The binder, an antibody Fv, covers a patch of helix and neighbouring loops on cytochrome c from a Verrucomicrobiota bacterium. This surface mixes hydrophobic side chains with charged ones. All structures and changes in binding described here come from computation, and none has been checked by experiment.

Target sequence: MMLRWQVTESVLLMALILGSCSKPREDSASTAGEPTTHAGETIFQTRCFVCHGREGQGNGPASTGLGAPVRDLTSPSWQDSASDETIRSVIRNGAQAVGGSAAMTPNRDLSDGQVESLVRYIRTLRRR

Starting design: VH: DVQLQESGPGLVKPSQSLSLTCSVTGYSISGHYPWNWIRQFPGNKLEWMGYIFSGGFTGYNPSLKNRVSITRDTSKNQFFLKLNSVTAEDTARYYCTREFGISGYWGQGTLVTVSA VL: DIVMTQSQKFMSTSVGDRVSITCKASQNVKKFVAWYQQKPGQSPKLLIYSASNRFTGVPDRFTGSGSGTDFTLTINNMKSEDLADYFCQQQRDVPYTFGAGTKLELK

Predicted complex (target, then binder):
Amino acid sequence: MMLRWQVTESVLLMALILGSCSKPREDSASTAGEPTTHAGETIFQTRCFVCHGREGQGNGPASTGLGAPVRDLTSPSWQDSASDETIRSVIRNGAQAVGGSAAMTPNRDLSDGQVESLVRYIRTLRRR
Amino acid sequence: DVQLQESGPGLVKPSQSLSLTCSVTGYSISGHYPWNWIRQFPGNKLEWMGYIFSGGFTGYNPSLKNRVSITRDTSKNQFFLKLNSVTAEDTARYYCTREFGISGYWGQGTLVTVSA
Amino acid sequence: DIVMTQSQKFMSTSVGDRVSITCKASQNVKKFVAWYQQKPGQSPKLLIYSASNRFTGVPDRFTGSGSGTDFTLTINNMKSEDLADYFCQQQRDVPYTFGAGTKLELK
Repeated sequence: MMLRWQVTESVLLMALILGSCSKPREDSASTAGEPTTHAGETIFQTRCFVCHGREGQGNGPASTGLGAPVRDLTSPSWQDSASDETIRSVIRNGAQAVGGSAAMTPNRDLSDGQVESLVRYIRTLRRR
Repeated sequence: DVQLQESGPGLVKPSQSLSLTCSVTGYSISGHYPWNWIRQFPGNKLEWMGYIFSGGFTGYNPSLKNRVSITRDTSKNQFFLKLNSVTAEDTARYYCTREFGISGYWGQGTLVTVSA
Repeated sequence: DIVMTQSQKFMSTSVGDRVSITCKASQNVKKFVAWYQQKPGQSPKLLIYSASNRFTGVPDRFTGSGSGTDFTLTINNMKSEDLADYFCQQQRDVPYTFGAGTKLELK
């Protein structure tokens, strides 16, 4: 069941330990039997990739204009040290709330389920 | 619902600048999505021109590098295309879109003819 | 620049058919390909992103497949309203290049 959920608003403040851009929109409509990771992938590939890159390497097309390096989400050391709770908080509240860059702004328009799906998708980006 | 509408002169003389406006309703352009310009030439070829993103960051197609600029006015919820030194080869229908690389929302497009 | 090649400029089809439109990338673009539909006098409309994900509101008779360099848009049970131009676009690397399009025509 798709929940009707409005898109929205922005706050211009930023991410994480070191600069990044955000954000998501809501949903993709299509489901093909991969319910939760699919929603997170859709959010990532519609808004987060602009800074983080298609594969999360911190090499997105806007990454060079931020004045600070963008987090490489594929890094095993970062993946292993970052808790799911920290990732959820940075997604919802922006990175400045945890001492990171104001370039990664809050994504308060995302539902709890969307944030969880995005966290799960981010975990799939880990390089081995 | 997000709607985009292009506006601007339909005829531009060679060597001058083409200037277009995209007016956006239903979502703030200072929000979380890139805002793009894409053009379609006679013969239907599509070309991504560039974007403006949260914080005013821009990125451009290298083939247009020194000629294109994209700016915005968040108080009017508008973003703009400027293309300098135009030739007849810049004759195209110009679209504004939301969502970088995943352009789910498109304006109607505006035809710009470059002719003496 | 990554070249996206749609080798079939035109395809003849009939209502009810299964139609497959192909697109080949000159370099590995992984899954980062979108498909668009455009009817005369209209703007392009996003159908598929990330190779296989349908955009909101797109009927499930449209499916996308492929990765790497070879991509396919399939229309099952073709309807008269599906007669249009179809474009692929790679979305991996700037500039985000489009194929030249495939026009679907009625037999």

H: and L: mark the binder's heavy and light chains, and unprefixed residues belong to the target. Numbering runs sequentially along each chain.

Initially, the heavy chain lies against Thr46, Arg47, Phe49 and Val50, while the light chain meets Glu41, Arg54 and Glu55. Each mutant is made from, and compared with, the baseline, meaning the best design so far.

## Mutant 1

Does changing H:tyrosine 105 to serine sacrifice predicted binding strength?

Result: No, predicted strength is preserved. Neither side chain at this CDR-H3 position touches the target steadily, so the ring appears dispensable despite a shift in pose. The baseline stays.

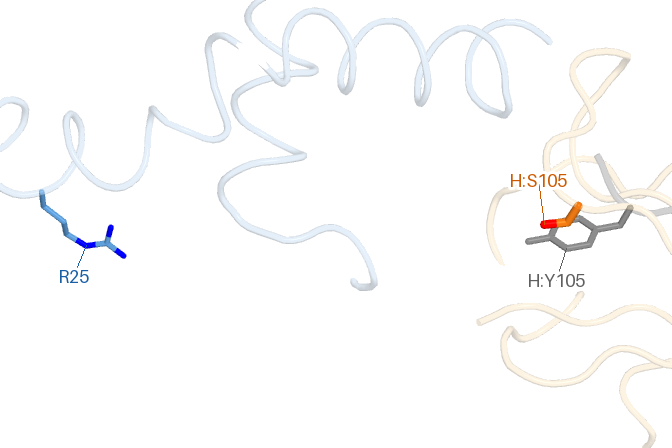
H:Tyr105 to serine near Arg25, with the old side chain gray, the new one orange and the target blue. Dashes in these pictures mark polar contacts in a single prediction; some don't hold up in repeat predictions, and the text doesn't count them.

## Mutant 2

With L:asparagine 53 to arginine and L:glutamine 91 to tyrosine, is the mutant predicted to bind more tightly than the baseline?

Result: No, far less tightly in the model. Originally, L:Asn53 in CDR-L2 grazes Glu41, and the backbone of L:Gln91 in CDR-L3 hydrogen-bonds to Arg54. The mutant cannot be placed reliably on the target, so contacts cannot assign blame. Both substitutions are dropped.

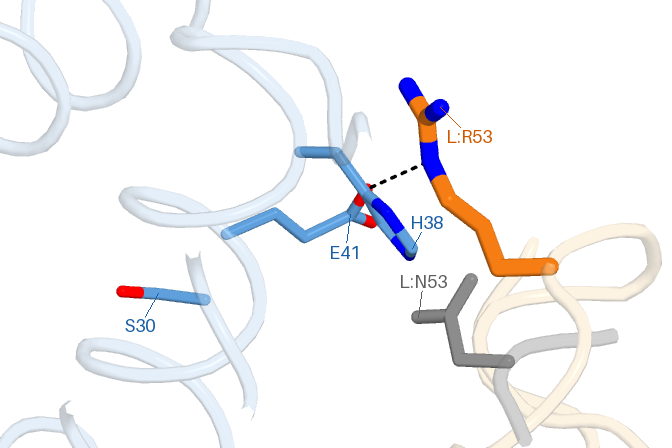
L:Asn53 to arginine, with Ser30, His38 and Glu41.

## Mutant 3

Is predicted binding gained or reduced with L:arginine 54 to isoleucine?

Result: Neither; the prediction is essentially unchanged. This CDR-L2 position has no lasting target contact before or after, which may explain why its charge is expendable. The pose moves, and the baseline stays.

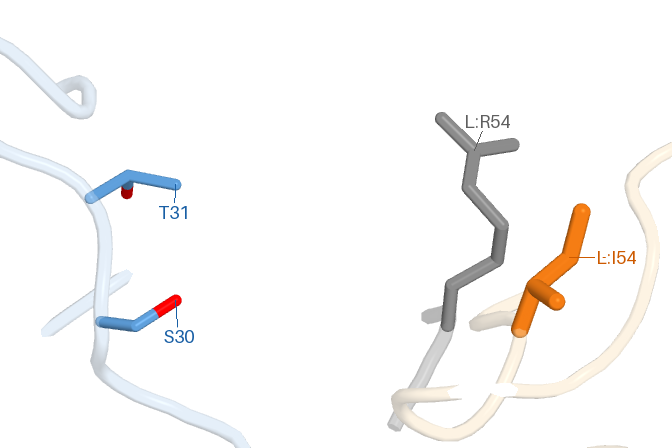
L:Arg54 to isoleucine, with Ser30 and Thr31.

## Mutant 4

Would H:glycine 59 to valine count as a predicted affinity-maturing change?

Result: Yes, it matures modelled affinity. Glycine at this CDR-H2 position has no side chain to offer, whereas valine rests against Pro61 and Ala62, plausibly burying their nonpolar surface. As the pose shifts, H:Tyr51 reaches Val50 and H:Ser54 hydrogen-bonds to Thr105, although H:Tyr33 lets go of Arg47. This mutant becomes the baseline.

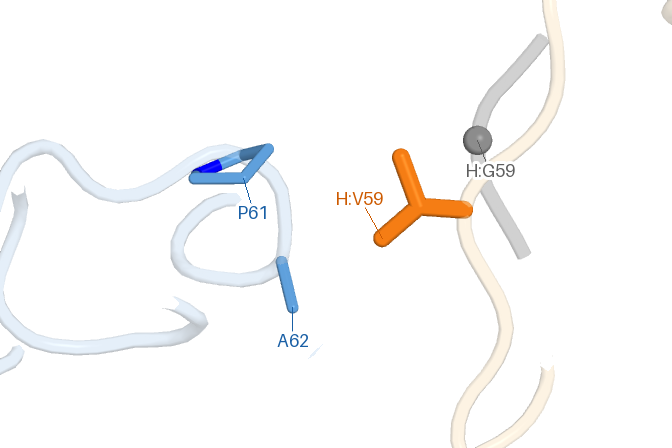
H:Gly59 to valine, with Pro61 and Ala62.

## Mutant 5

Does H:phenylalanine 57 to glutamine sacrifice computed binding strength?

Result: No, computed strength improves. The CDR-H2 phenylalanine lies against Leu66 and Ala103, while glutamine, in a shifted pose, meets Ala62. A flexible polar side chain may fit these loops more easily than a rigid ring, though the contacts alone do not explain the gain. Glutamine joins the baseline.

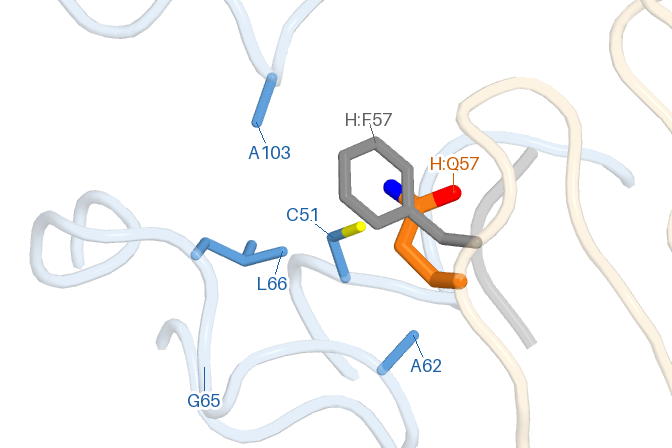
H:Phe57 to glutamine, with Ala62, Leu66 and Ala103.

## Mutant 6

Is the L:tyrosine 96 to phenylalanine mutant expected to bind more tightly than the baseline?

Result: No, it is expected to bind less tightly. The CDR-L3 tyrosine brushes Phe49 and Pro61, but phenylalanine brushes only Pro61, and the pose shifts. The hydroxyl seems to matter, although it has no evident bonding partner on the target. Tyrosine stays.

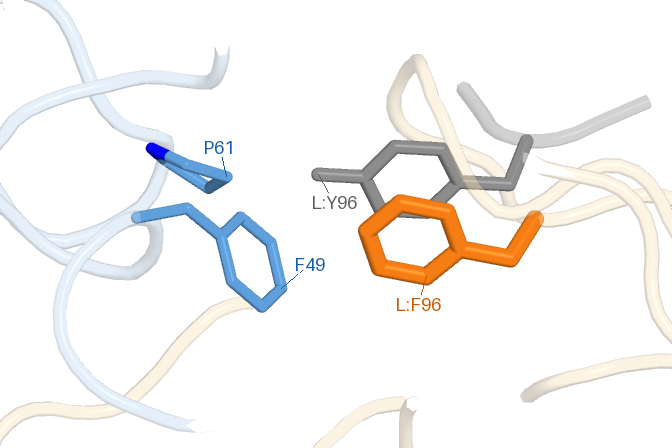
L:Tyr96 to phenylalanine, with Phe49 and Pro61.

## Mutant 7

Is modelled binding gained or reduced with H:phenylalanine 53 to tryptophan and L:phenylalanine 32 to tyrosine?

Result: Reduced, in the model. In CDR-H2, tryptophan keeps the contact with Val50 and adds Cys51. In CDR-L1, tyrosine still lies against Gln45 and Arg54 and adds a hydrogen bond to Gln45. These additions leave the loss unexplained, and neither substitution can be singled out. Both are dropped.

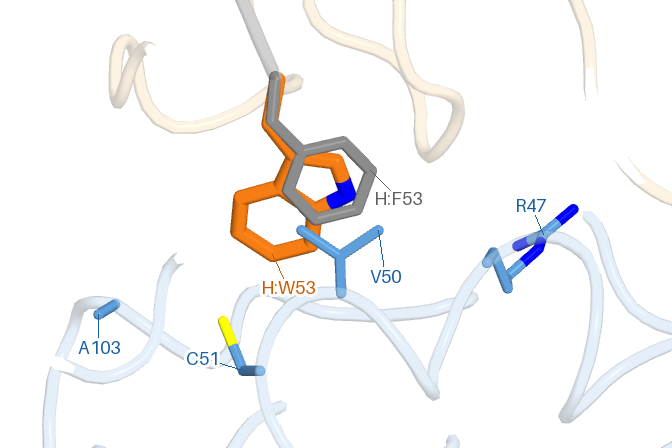
H:Phe53 to tryptophan, with Arg47, Val50 and Cys51.

## Mutant 8

Would L:glutamine 91 to glutamate be expected to mature affinity?

Result: No, predicted affinity stays flat. The hydrogen bond to Arg54 survives, as it comes from the binder's backbone, but the new negative charge forms no salt bridge. Elsewhere, the backbone of H:Ile102 loses its hydrogen bond to Thr46. The baseline stays.

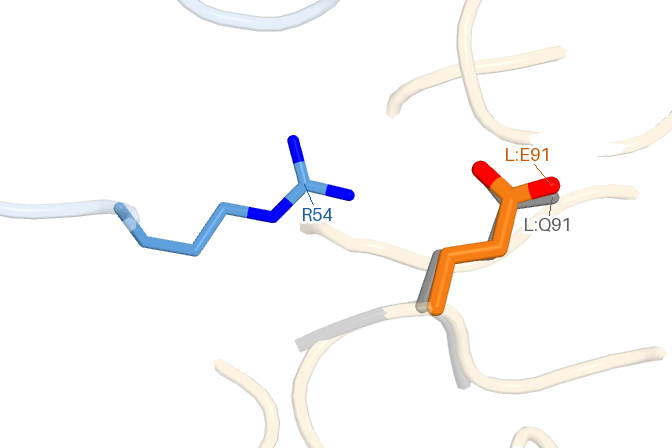
L:Gln91 to glutamate, with Arg54.

## Mutant 9

Does pairing L:asparagine 53 to arginine with L:glutamine 91 to aspartate sacrifice predicted strength?

Result: No, predicted strength is preserved. Where asparagine only skims His38, arginine packs against it, hydrogen-bonds to it and forms a salt bridge with Glu41. Aspartate keeps the backbone bond to Arg54 and adds a salt bridge there. The cost of shedding water from these charges, or the lost bond between H:Ile102 and Thr46, may offset the gains. The baseline stays.

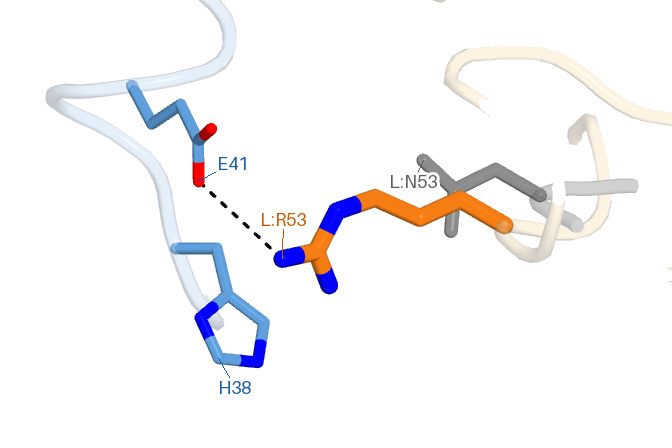
L:Asn53 to arginine, with His38 and Glu41.

## Mutant 10

With H:phenylalanine 53 to leucine and L:phenylalanine 32 to tyrosine, is binding predicted to be tighter than the baseline's?

Result: No, it is predicted to be weaker. Leucine still meets Val50, and tyrosine still meets Gln45 and Arg54, so the contacts reveal no cause. The tyrosine is shared with mutant 7, making it a suspect, but neither mutant isolates it. Both phenylalanines stay.

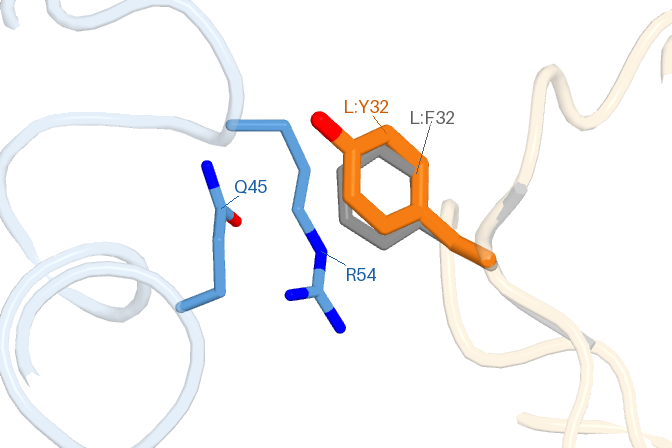
L:Phe32 to tyrosine, with Gln45 and Arg54.

## Mutant 11

Is computed binding gained or reduced with H:proline 34 to arginine?

Result: Greatly reduced, by prediction. The CDR-H1 proline sits against Val50. Arginine reaches both Val50 and Phe49 but brings its positive charge close to Arg54, and H:Phe100 loses Phe49 as the pose shifts. Repulsion and crowding at a hydrophobic spot are likely causes. Proline stays.

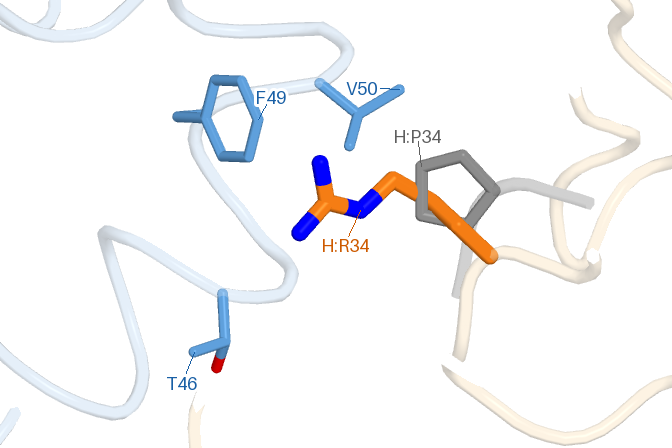
H:Pro34 to arginine, with Thr46, Phe49 and Val50.

## Mutant 12

Would H:phenylalanine 53 to tyrosine with L:tyrosine 96 to serine be expected to mature affinity?

Result: No, the pair erodes predicted affinity. H:Tyr53 keeps Val50 and adds a hydrogen bond to the backbone of Arg47, while serine gives up the light contacts with Phe49 and Pro61. Losing L:Tyr96 may be responsible, as in mutant 6, but the effects cannot be separated here. The baseline stays.

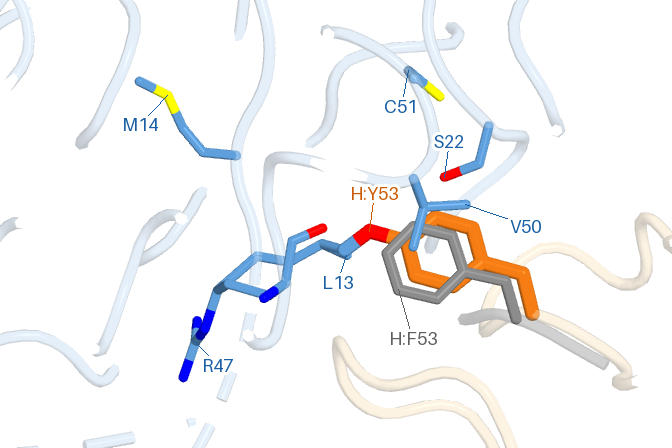
H:Phe53 to tyrosine, with Arg47, Val50 and Cys51, and the old binder overlaid on the new pose.

## Mutant 13

Does L:glutamine 91 to tyrosine alone sacrifice modelled binding strength?

Result: Yes, modelled strength falls sharply. Tyrosine keeps the backbone bond to Arg54 and also presses against that residue, but the pose moves and H:Ile102 loses its bond to Thr46. Since glutamate is tolerated here, the ring is probably too bulky, which could also account for mutant 2. Glutamine stays.

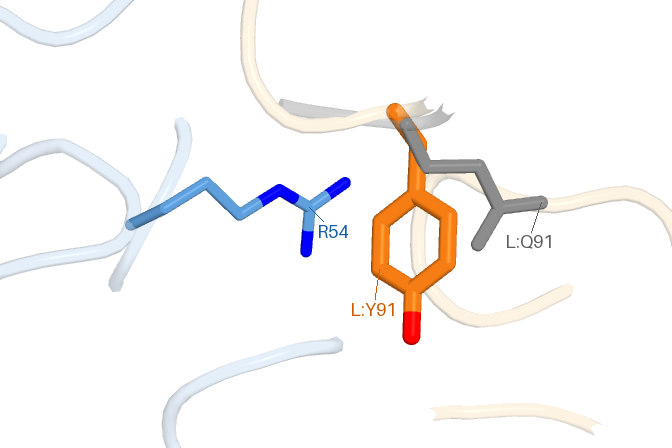
L:Gln91 to tyrosine, with Arg54, and the old binder overlaid on the new pose.

## Mutant 14

With L:phenylalanine 32 to tyrosine and L:glutamine 91 to tyrosine, is the mutant expected to bind more tightly than the baseline?

Result: No, less tightly in the model. L:Tyr32 retains Gln45 and Arg54 and adds hydrogen bonds to Glu55 and the Arg54 backbone. L:Tyr91 again leans on Arg54, and the shifted pose separates H:Phe100 from Phe49. The loss is milder than with L:Tyr91 alone, so the new bonds may partly compensate. Both substitutions are dropped.

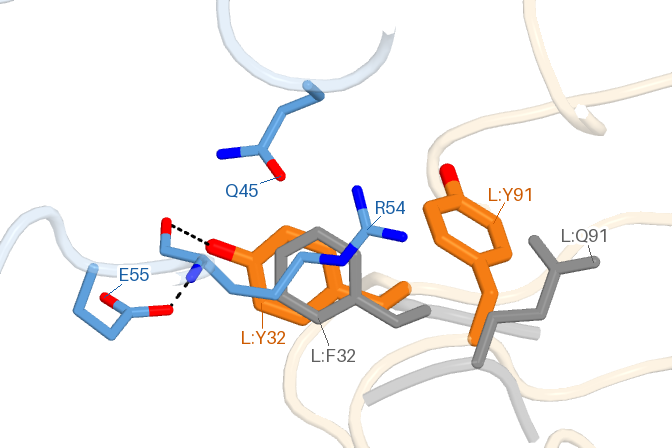
L:Phe32 and L:Gln91 each changed to tyrosine, with Gln45, Arg54 and Glu55.

## Mutant 15

Is predicted binding gained or reduced with H:tyrosine 51 to phenylalanine and L:asparagine 53 to arginine?

Result: Gained, by prediction. In CDR-H2, phenylalanine keeps the contact with Val50, and shedding the hydroxyl may suit that nonpolar neighbour. Arginine turns a glancing contact with His38 into real packing. Elsewhere, H:Gln57 reaches Leu66, while H:Ile102 loses its bond to Thr46 and L:Val94 leaves Pro61. Neither substitution can take sole credit, and both enter the baseline.

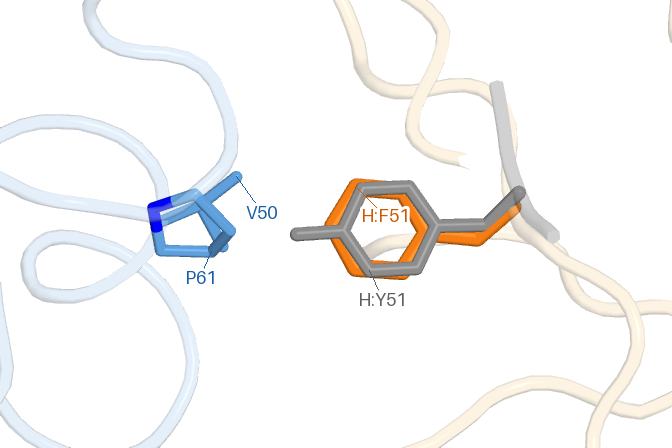
H:Tyr51 to phenylalanine, with Val50 and Pro61.

## What this target wants

The best design is mutant 15, which carries H:Phe51, H:Gln57, H:Val59 and L:Arg53 and is predicted to bind far better than the starting design.

Final design: VH: DVQLQESGPGLVKPSQSLSLTCSVTGYSISGHYPWNWIRQFPGNKLEWMGFIFSGGQTVYNPSLKNRVSITRDTSKNQFFLKLNSVTAEDTARYYCTREFGISGYWGQGTLVTVSA VL: DIVMTQSQKFMSTSVGDRVSITCKASQNVKKFVAWYQQKPGQSPKLLIYSASRRFTGVPDRFTGSGSGTDFTLTINNMKSEDLADYFCQQQRDVPYTFGAGTKLELK

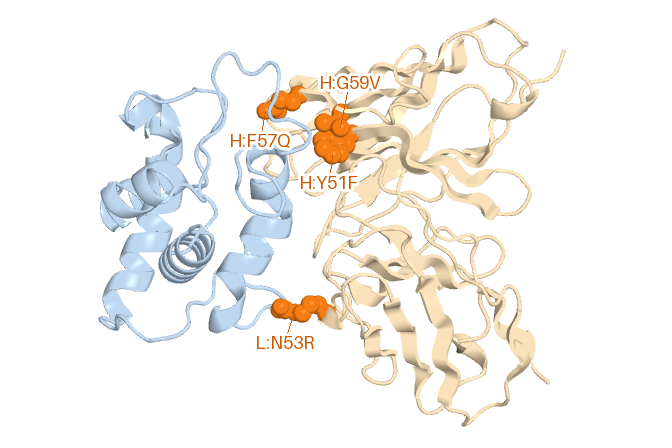
The whole final complex, with the target pale blue, the binder pale orange and the changed side chains as orange spheres.

The predictions favor a nonpolar core, with H:Pro34, H:Phe51 and H:Phe53 around Val50 and H:Phe100 against Phe49. Beside it, they favor a compact hydrophobic side chain at H:59 to cover Pro61 and Ala62, and glutamine over phenylalanine at H:57. H:His32 holds another edge through hydrogen bonds to Asn107 and the Pro106 backbone.

On the light chain, the modelled interface pairs positive side chains with the target's acids: L:Lys31 with Glu41, and L:Lys30 and L:Arg92 with Glu55. L:Arg53 rests on His38 and L:Phe32 on Gln45 and Arg54, while L:91 does best with a modest polar side chain.

The predictions argue against arginine at H:34, a bulky ring at L:91 and replacing L:Tyr96. Every replacement of H:Phe53 or L:Phe32 also falls short of the baseline, though always in combination with another substitution. Extra hydrogen bonds and salt bridges do not reliably improve predicted binding, so the models favor a good nonpolar fit over simply adding polar contacts.